Tuning a minibinder against a Pedobacter lectin domain protein

The target was a bulb-type lectin domain-containing protein from Pedobacter, and the sequence used here may be just one domain of it. The binding site lay on the strand and loop residues at its C-terminal end, along with neighboring loops.

Target sequence: MKKLFPSAILLGFIFFGFTPDDNITKTNTPALSKEIRHKNRLNFSILNRIPQNEAVGPYYLGATICVSNNGGYKLVLQSDYNLVLYNNYSNSALWASNTIGMNGIQRADFRYDGELYLAGGYTFWRANVPIASGSSTSFRWVLQDDGNFCRYTYNANGEQLSAIASTDTQGGRRSPHQGEIRYHF

Starting minibinder, 71 residues: DAEAARQEALFWSLILQLKGMKSITPEEKREVQEIINQWEDTKDPKAKAALRARAIARLQEIIAAVEEREQ

Predicted structure:
Amino acid sequence: MKKLFPSAILLGFIFFGFTPDDNITKTNTPALSKEIRHKNRLNFSILNRIPQNEAVGPYYLGATICVSNNGGYKLVLQSDYNLVLYNNYSNSALWASNTIGMNGIQRADFRYDGELYLAGGYTFWRANVPIASGSSTSFRWVLQDDGNFCRYTYNANGEQLSAIASTDTQGGRRSPHQGEIRYHF
Amino acid sequence: DAEAARQEALFWSLILQLKGMKSITPEEKREVQEIINQWEDTKDPKAKAALRARAIARLQEIIAAVEEREQ
């Protein structure tokens, strides 16, 4: 049997025992510890995502994906579908994916396997550089304080090994390689 | 165009092999990087394929030199 909630005026009605029970309980009590923690983590991840200097997972249109630790550089997936690296000191674009107007793009995805792509129903753009194999266990994309945006390899202990690809924006320069990610040997 | 894809896979496999080799010298590393830069800078498909073929041959020579030193 479903209990009807009052729709009347809140004053004096007081929703005190509004939901002491139970049913909210199954969803709100024993699952509270687990579902609420999971939901709070998701909500903080989605709604309160504070840009860090690293990018991992999906980011959606309008997101500031990452900001360098010194605040000097940022990477943005713009509403015009372009992925752009900015110098915050000059407000100039240093690098872009050159995907303006590709209106099927819904996200930028920075994968643990080192892939980076702009996609929706299809992949519209990708970082076309190889994924190294061997002792590496994960990859992270890092926006450095020198303005370079790099793919780093990491070992099983979480220790950073080497940069293997970048936008070539080191020193805050405008990249000579617009629209592409370059491999670093 | 299966052959072009195979040749590009070979090109990258040689580079990844070299990246794992401990006896590669700084000069050899610089040469590998220059090879990669030239190939990535080349946009014309025919020129890119020709450069890749020369790069594969040179990368194999570098691998052989490094392997000789590791023996």

All structures and binding outcomes here came from computer models, and none was measured.

In the starting model, the binder's first two helices and the loop between them gathered around the target's Phe185. Binder residues Trp12 and Ile36 lay against the target's Tyr183, while charged side chains near the end of helix 2 faced its Glu180 and Arg182. Each variant was made from the running best, initially this design, and compared with it.

The first variant was Asp41Tyr, in helix 2, where the aspartate formed a salt bridge with the target's Arg182. Carrying it, the binder was predicted to interact far more weakly than the running best. The complex could no longer be modelled with confidence, so the new contacts were unknown. Losing the charge pair or adding a bulky ring could have been responsible.

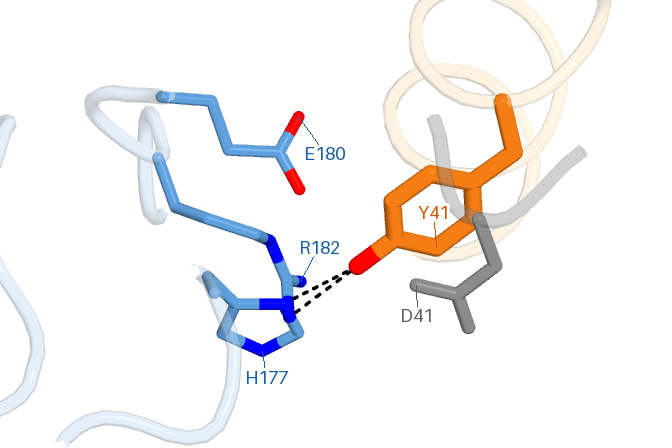
Asp41Tyr near target His177, Glu180 and Arg182, with the old side chain in gray, the new one in orange and target residues in blue. Dashes in these pictures mark polar contacts in a single prediction; the discussion ignores those that don't recur across predictions.

Leu18Phe changed a helix 1 leucine that rested against the target's Phe185. With this mutation, predicted affinity fell sharply. Again no reliable binding arrangement emerged, though one possibility is that the larger, rigid ring did not fit where leucine had.

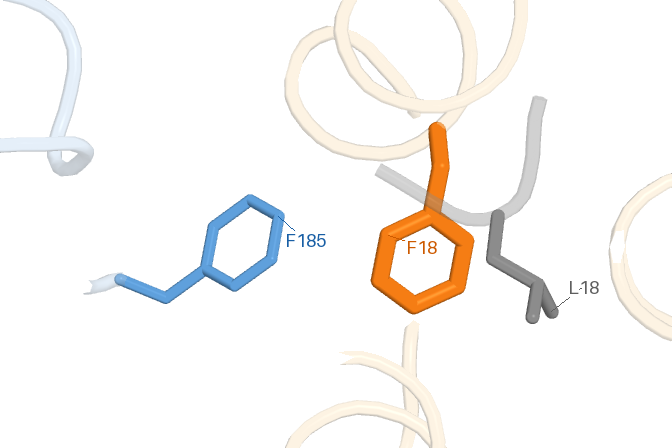
Leu18Phe beside target Phe185.

Lys43Arg altered the loop after helix 2, where lysine paired with the target's Glu180 and sat close to its positively charged Arg182. Here the takeaway was that modelled binding deteriorated. Arginine kept both the salt bridge and the like-charged neighbor, so the contacts alone did not explain the loss.

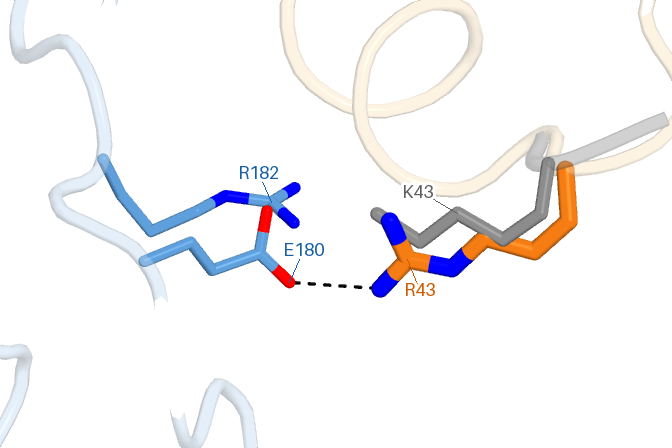
Lys43Arg with target Glu180 and Arg182.

Val32Met lengthened a helix 2 side chain that touched the target's Phe185. The mutation made predicted binding weaker. Methionine still reached the ring, but the binder shifted and its Ile24 lost contact with Phe185. The longer side chain may have crowded this part of the interface.

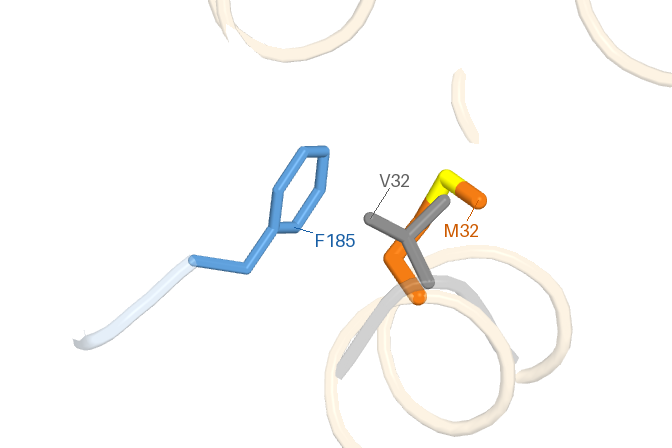
Val32Met beside target Phe185.

Lys19Ala shortened a helix 1 residue that also lay against the target's Phe185. Carrying it, the binder formed a computed interaction that roughly matched that of the running best. Alanine only grazed target Leu161, Ser162, Ala163 and Phe185, and the backbone of binder Asn37 lost its hydrogen bond to target Arg182. Apparently neither that bond nor the lysine's packing was essential, but the mutation was not kept.

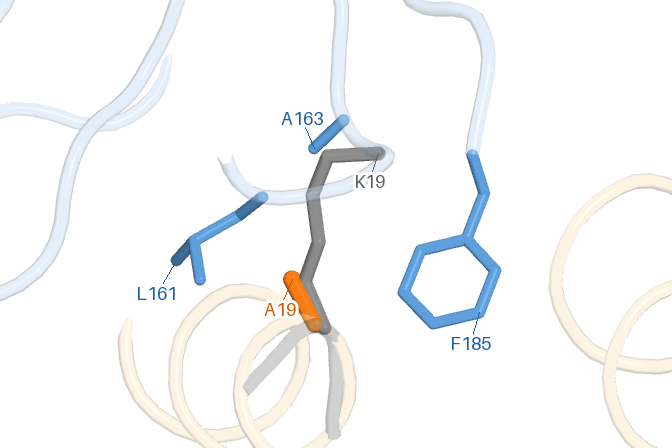
Lys19Ala near target Leu161, Ala163 and Phe185, with the old binder overlaid on the new pose.

Glu40Tyr replaced a helix 2 glutamate that lay along the target's Arg182, formed a salt bridge with it and hydrogen-bonded to the backbone of its Tyr183. With this mutation, predicted affinity rose, and the variant became the running best.

Tyrosine gave up the salt bridge but stayed against Arg182 and hydrogen-bonded to the target backbone at both Asn128 and Tyr183. Elsewhere, binder Trp12 gained contact with target Val129, and binder Lys19 hydrogen-bonded to target Ser162 and touched Ala163. Hydrogen bonds from binder Gln33 to target Tyr183 and from binder Asn37 to target Arg182 disappeared. The trade probably paid because tyrosine offered arginine a flat surface while its hydroxyl linked separate stretches of the target.

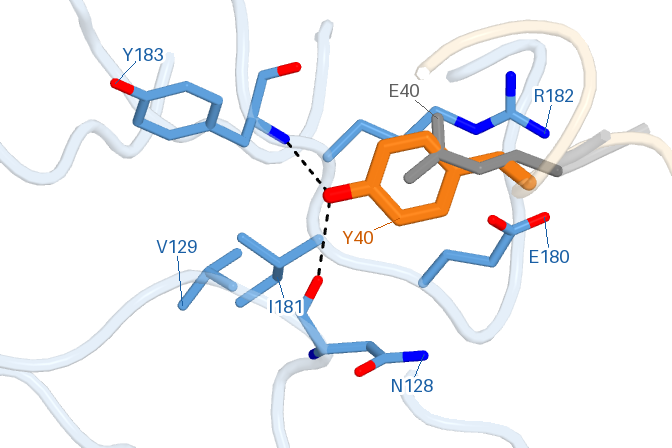
Glu40Tyr among target residues including Asn128, Val129, Arg182 and Tyr183.

Glu8Gln removed a charge from helix 1, where glutamate formed a salt bridge with the target's Arg126 in the new running best. The upshot was that predicted binding held steady, and the mutation was set aside. Glutamine made no lasting contact with the target, suggesting that the bridge added little, as is common for charge pairs exposed to water.

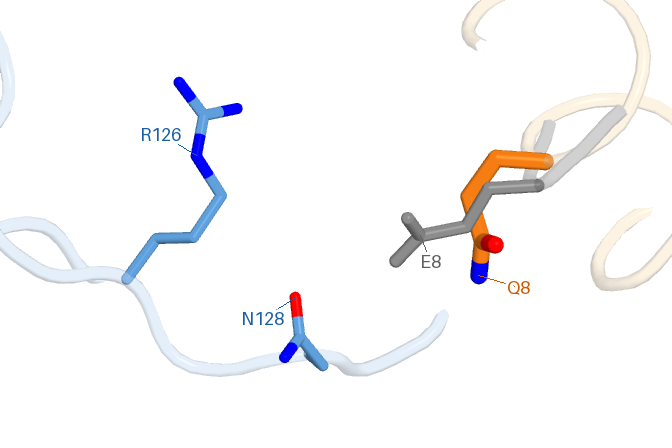
Glu8Gln near target Arg126 and Asn128.

Ile36Val trimmed a helix 2 residue that touched both Tyr183 and Phe185 on the target. This made modelled binding weaker. Valine lost Phe185 and only brushed Tyr183, although binder Tyr40 gained contact with the latter. Isoleucine's extra carbon probably supplied the reach needed to pack against both rings.

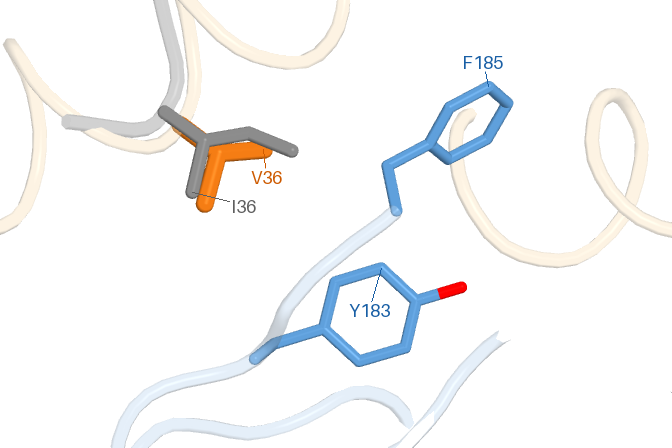
Ile36Val with target Tyr183 and Phe185.

Val32Ser put a small polar residue where valine met the target's Phe185. Carrying it, the binder was expected to bind about as well as the running best, which stayed unchanged. Serine still touched Phe185 and binder Gln33 now packed there too, while binder Trp39 lost contact with target Asn128. Taken with the methionine result, this suggested that compactness mattered more than hydrophobicity at position 32.

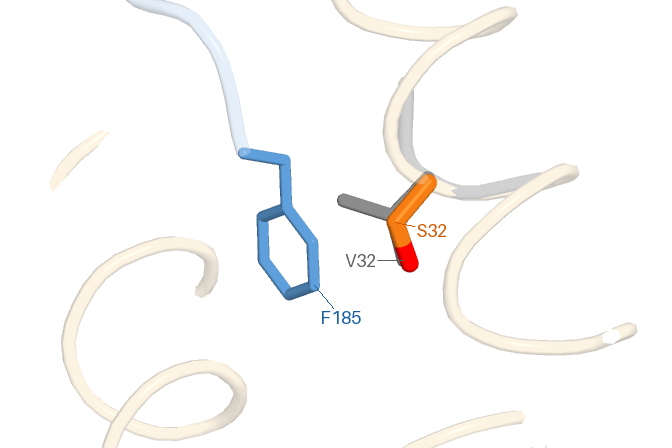
Val32Ser beside target Phe185, with the old binder overlaid on the new pose.

Lys29Phe exchanged a helix 2 lysine lying against the target's Phe185 for an aromatic residue. With this mutation, predicted affinity stayed about where it was, and lysine was retained. The new ring also touched Phe185, binder Gln33 traded its hydrogen bond to that residue's backbone for packing, and binder Tyr40 gained contact with target Tyr183. Lysine's hydrocarbon stem may already have supplied enough nonpolar surface.

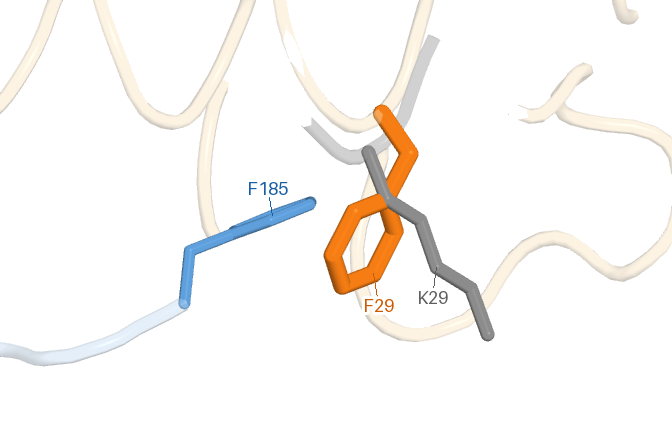
Lys29Phe beside target Phe185.

Lys19Arg replaced the lysine that now hydrogen-bonded to the target's Ser162 and touched its Ala163 and Phe185. The takeaway was that computed binding held steady, leaving the running best in place. Arginine kept the Ser162 bond and the Phe185 contact but lost Ala163. As with alanine, the position seemed tolerant of change.

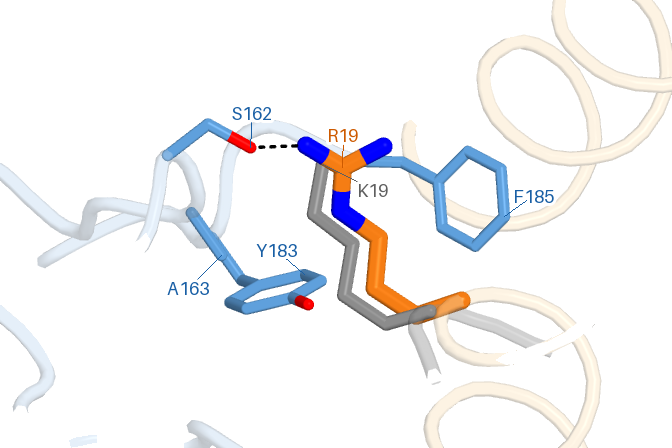
Lys19Arg with target Ser162, Ala163, Tyr183 and Phe185.

Glu8Ser swapped the glutamate paired with the target's Arg126 for a short, neutral residue. It made predicted binding essentially no different and was not kept. Like glutamine, serine found no consistent partner on the target, again implying that this salt bridge was dispensable.

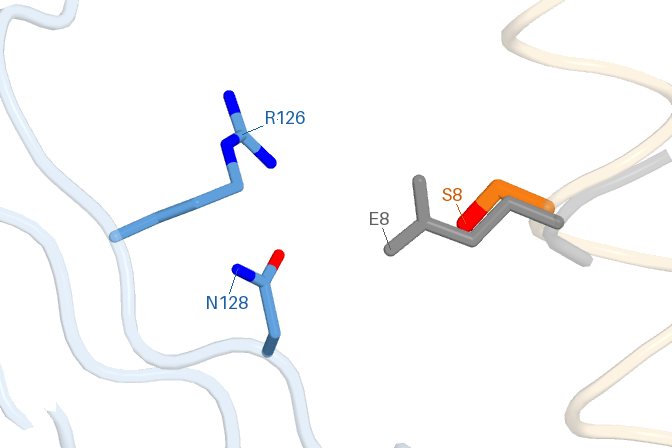
Glu8Ser near target Arg126 and Asn128.

The next variant combined Trp39Phe and Ala55Leu. The tryptophan, in helix 2, rested on the target's Asn128, while the alanine, in helix 3, had no persistent contact with the target. Carrying both mutations, the binder formed a stronger predicted interaction than the running best and took its place.

Phenylalanine kept the Asn128 contact, leucine remained without a stable target partner, and the binder shifted on the site. The smaller ring may have seated better, or leucine may have adjusted the packing between helices. Neither mutation was tried alone, so neither could be given the credit.

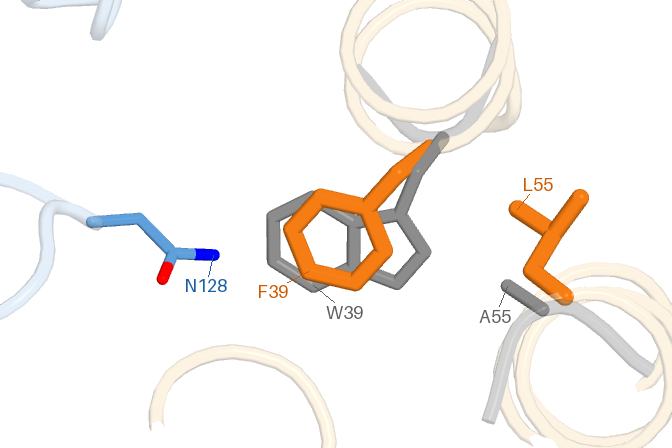
The Trp39Phe and Ala55Leu variant, shown with target Asn128.

Lys19Arg was then tried on this new background, where lysine still hydrogen-bonded to the target's Ser162 and lay against its Ala163 and Phe185. With arginine, modelled affinity stayed roughly where it was, so lysine remained. This time all those contacts survived, and the two long, positive side chains appeared interchangeable.

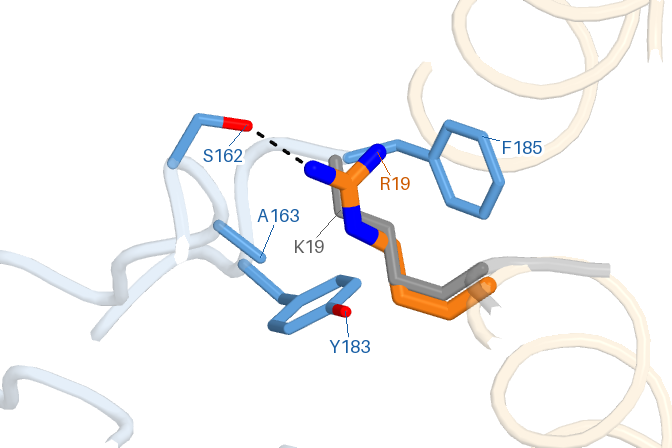
Lys19Arg near target Ser162, Ala163, Tyr183 and Phe185.

Another variant paired Val32Phe with Tyr40Ile in helix 2. Valine touched the target's Phe185, while tyrosine lay against its Arg182 and Tyr183 and hydrogen-bonded to its backbone at Asn128 and Tyr183. The upshot was that predicted binding deteriorated greatly.

Phenylalanine still met Phe185, but isoleucine kept only the Arg182 contact. The binder moved, pulling its Ile24 off target Phe185 and its Phe39 off target Asn128. Its Gln33 and Asn37 gained hydrogen bonds to the target's Tyr183 backbone and Arg182, respectively. Binder Lys43 moved away from Arg182, but binder Asp41 approached the like-charged target Glu180. Crowding at position 32 and the loss of tyrosine's hydrogen bonds were both plausible causes, and this variant could not separate them.

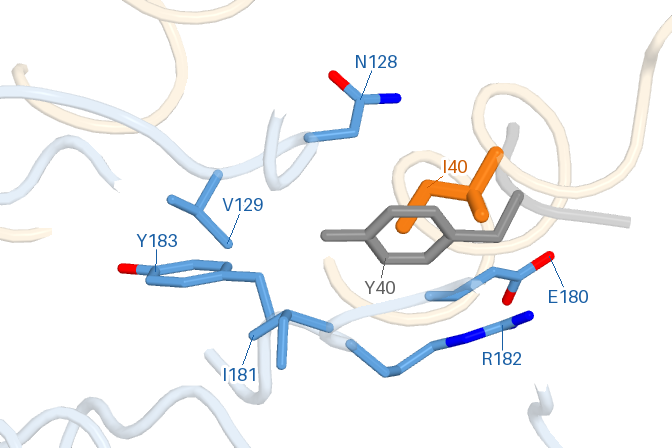
Tyr40Ile among target residues including Asn128, Glu180, Arg182 and Tyr183.

The best design overall carried Trp39Phe, Glu40Tyr and Ala55Leu. It was predicted to bind far better than the starting design, and its interface was modelled with confidence.

Final sequence: DAEAARQEALFWSLILQLKGMKSITPEEKREVQEIINQFYDTKDPKAKAALRARLIARLQEIIAAVEEREQ

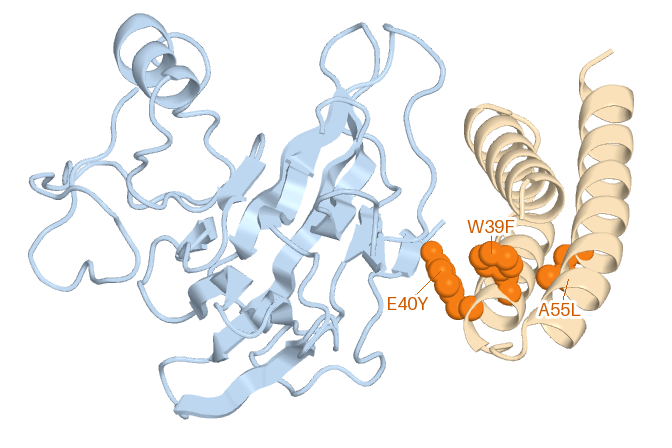
The final complex, with the target in pale blue, the binder in pale orange and side chains that differ from the start as orange spheres.

Against this target, the predictions favored a snug fit around Phe185 and Tyr183. Binder Ile15 and Ile36 touched both, and Leu18, Lys19, Ile24, Lys29 and Val32 surrounded Phe185, while Trp12 covered the target's Tyr183 and its loop from Asn128 to Pro130. Among the residues tried, the models preferred leucine at binder position 18, isoleucine at 36 and something small at 32. They also favored tyrosine at 40, bonding to the target backbone, and Phe39 together with Leu55, while keeping Asp41 and Lys43 opposite the target's Arg182 and Glu180.

Binder positions 8, 19 and 29 accepted the substitutions tried with little predicted effect. The changes the predictions argued against were extra bulk at 18 or 32, a shorter side chain at 36, tyrosine at 41, arginine at 43, and the pairing of Phe32 with Ile40.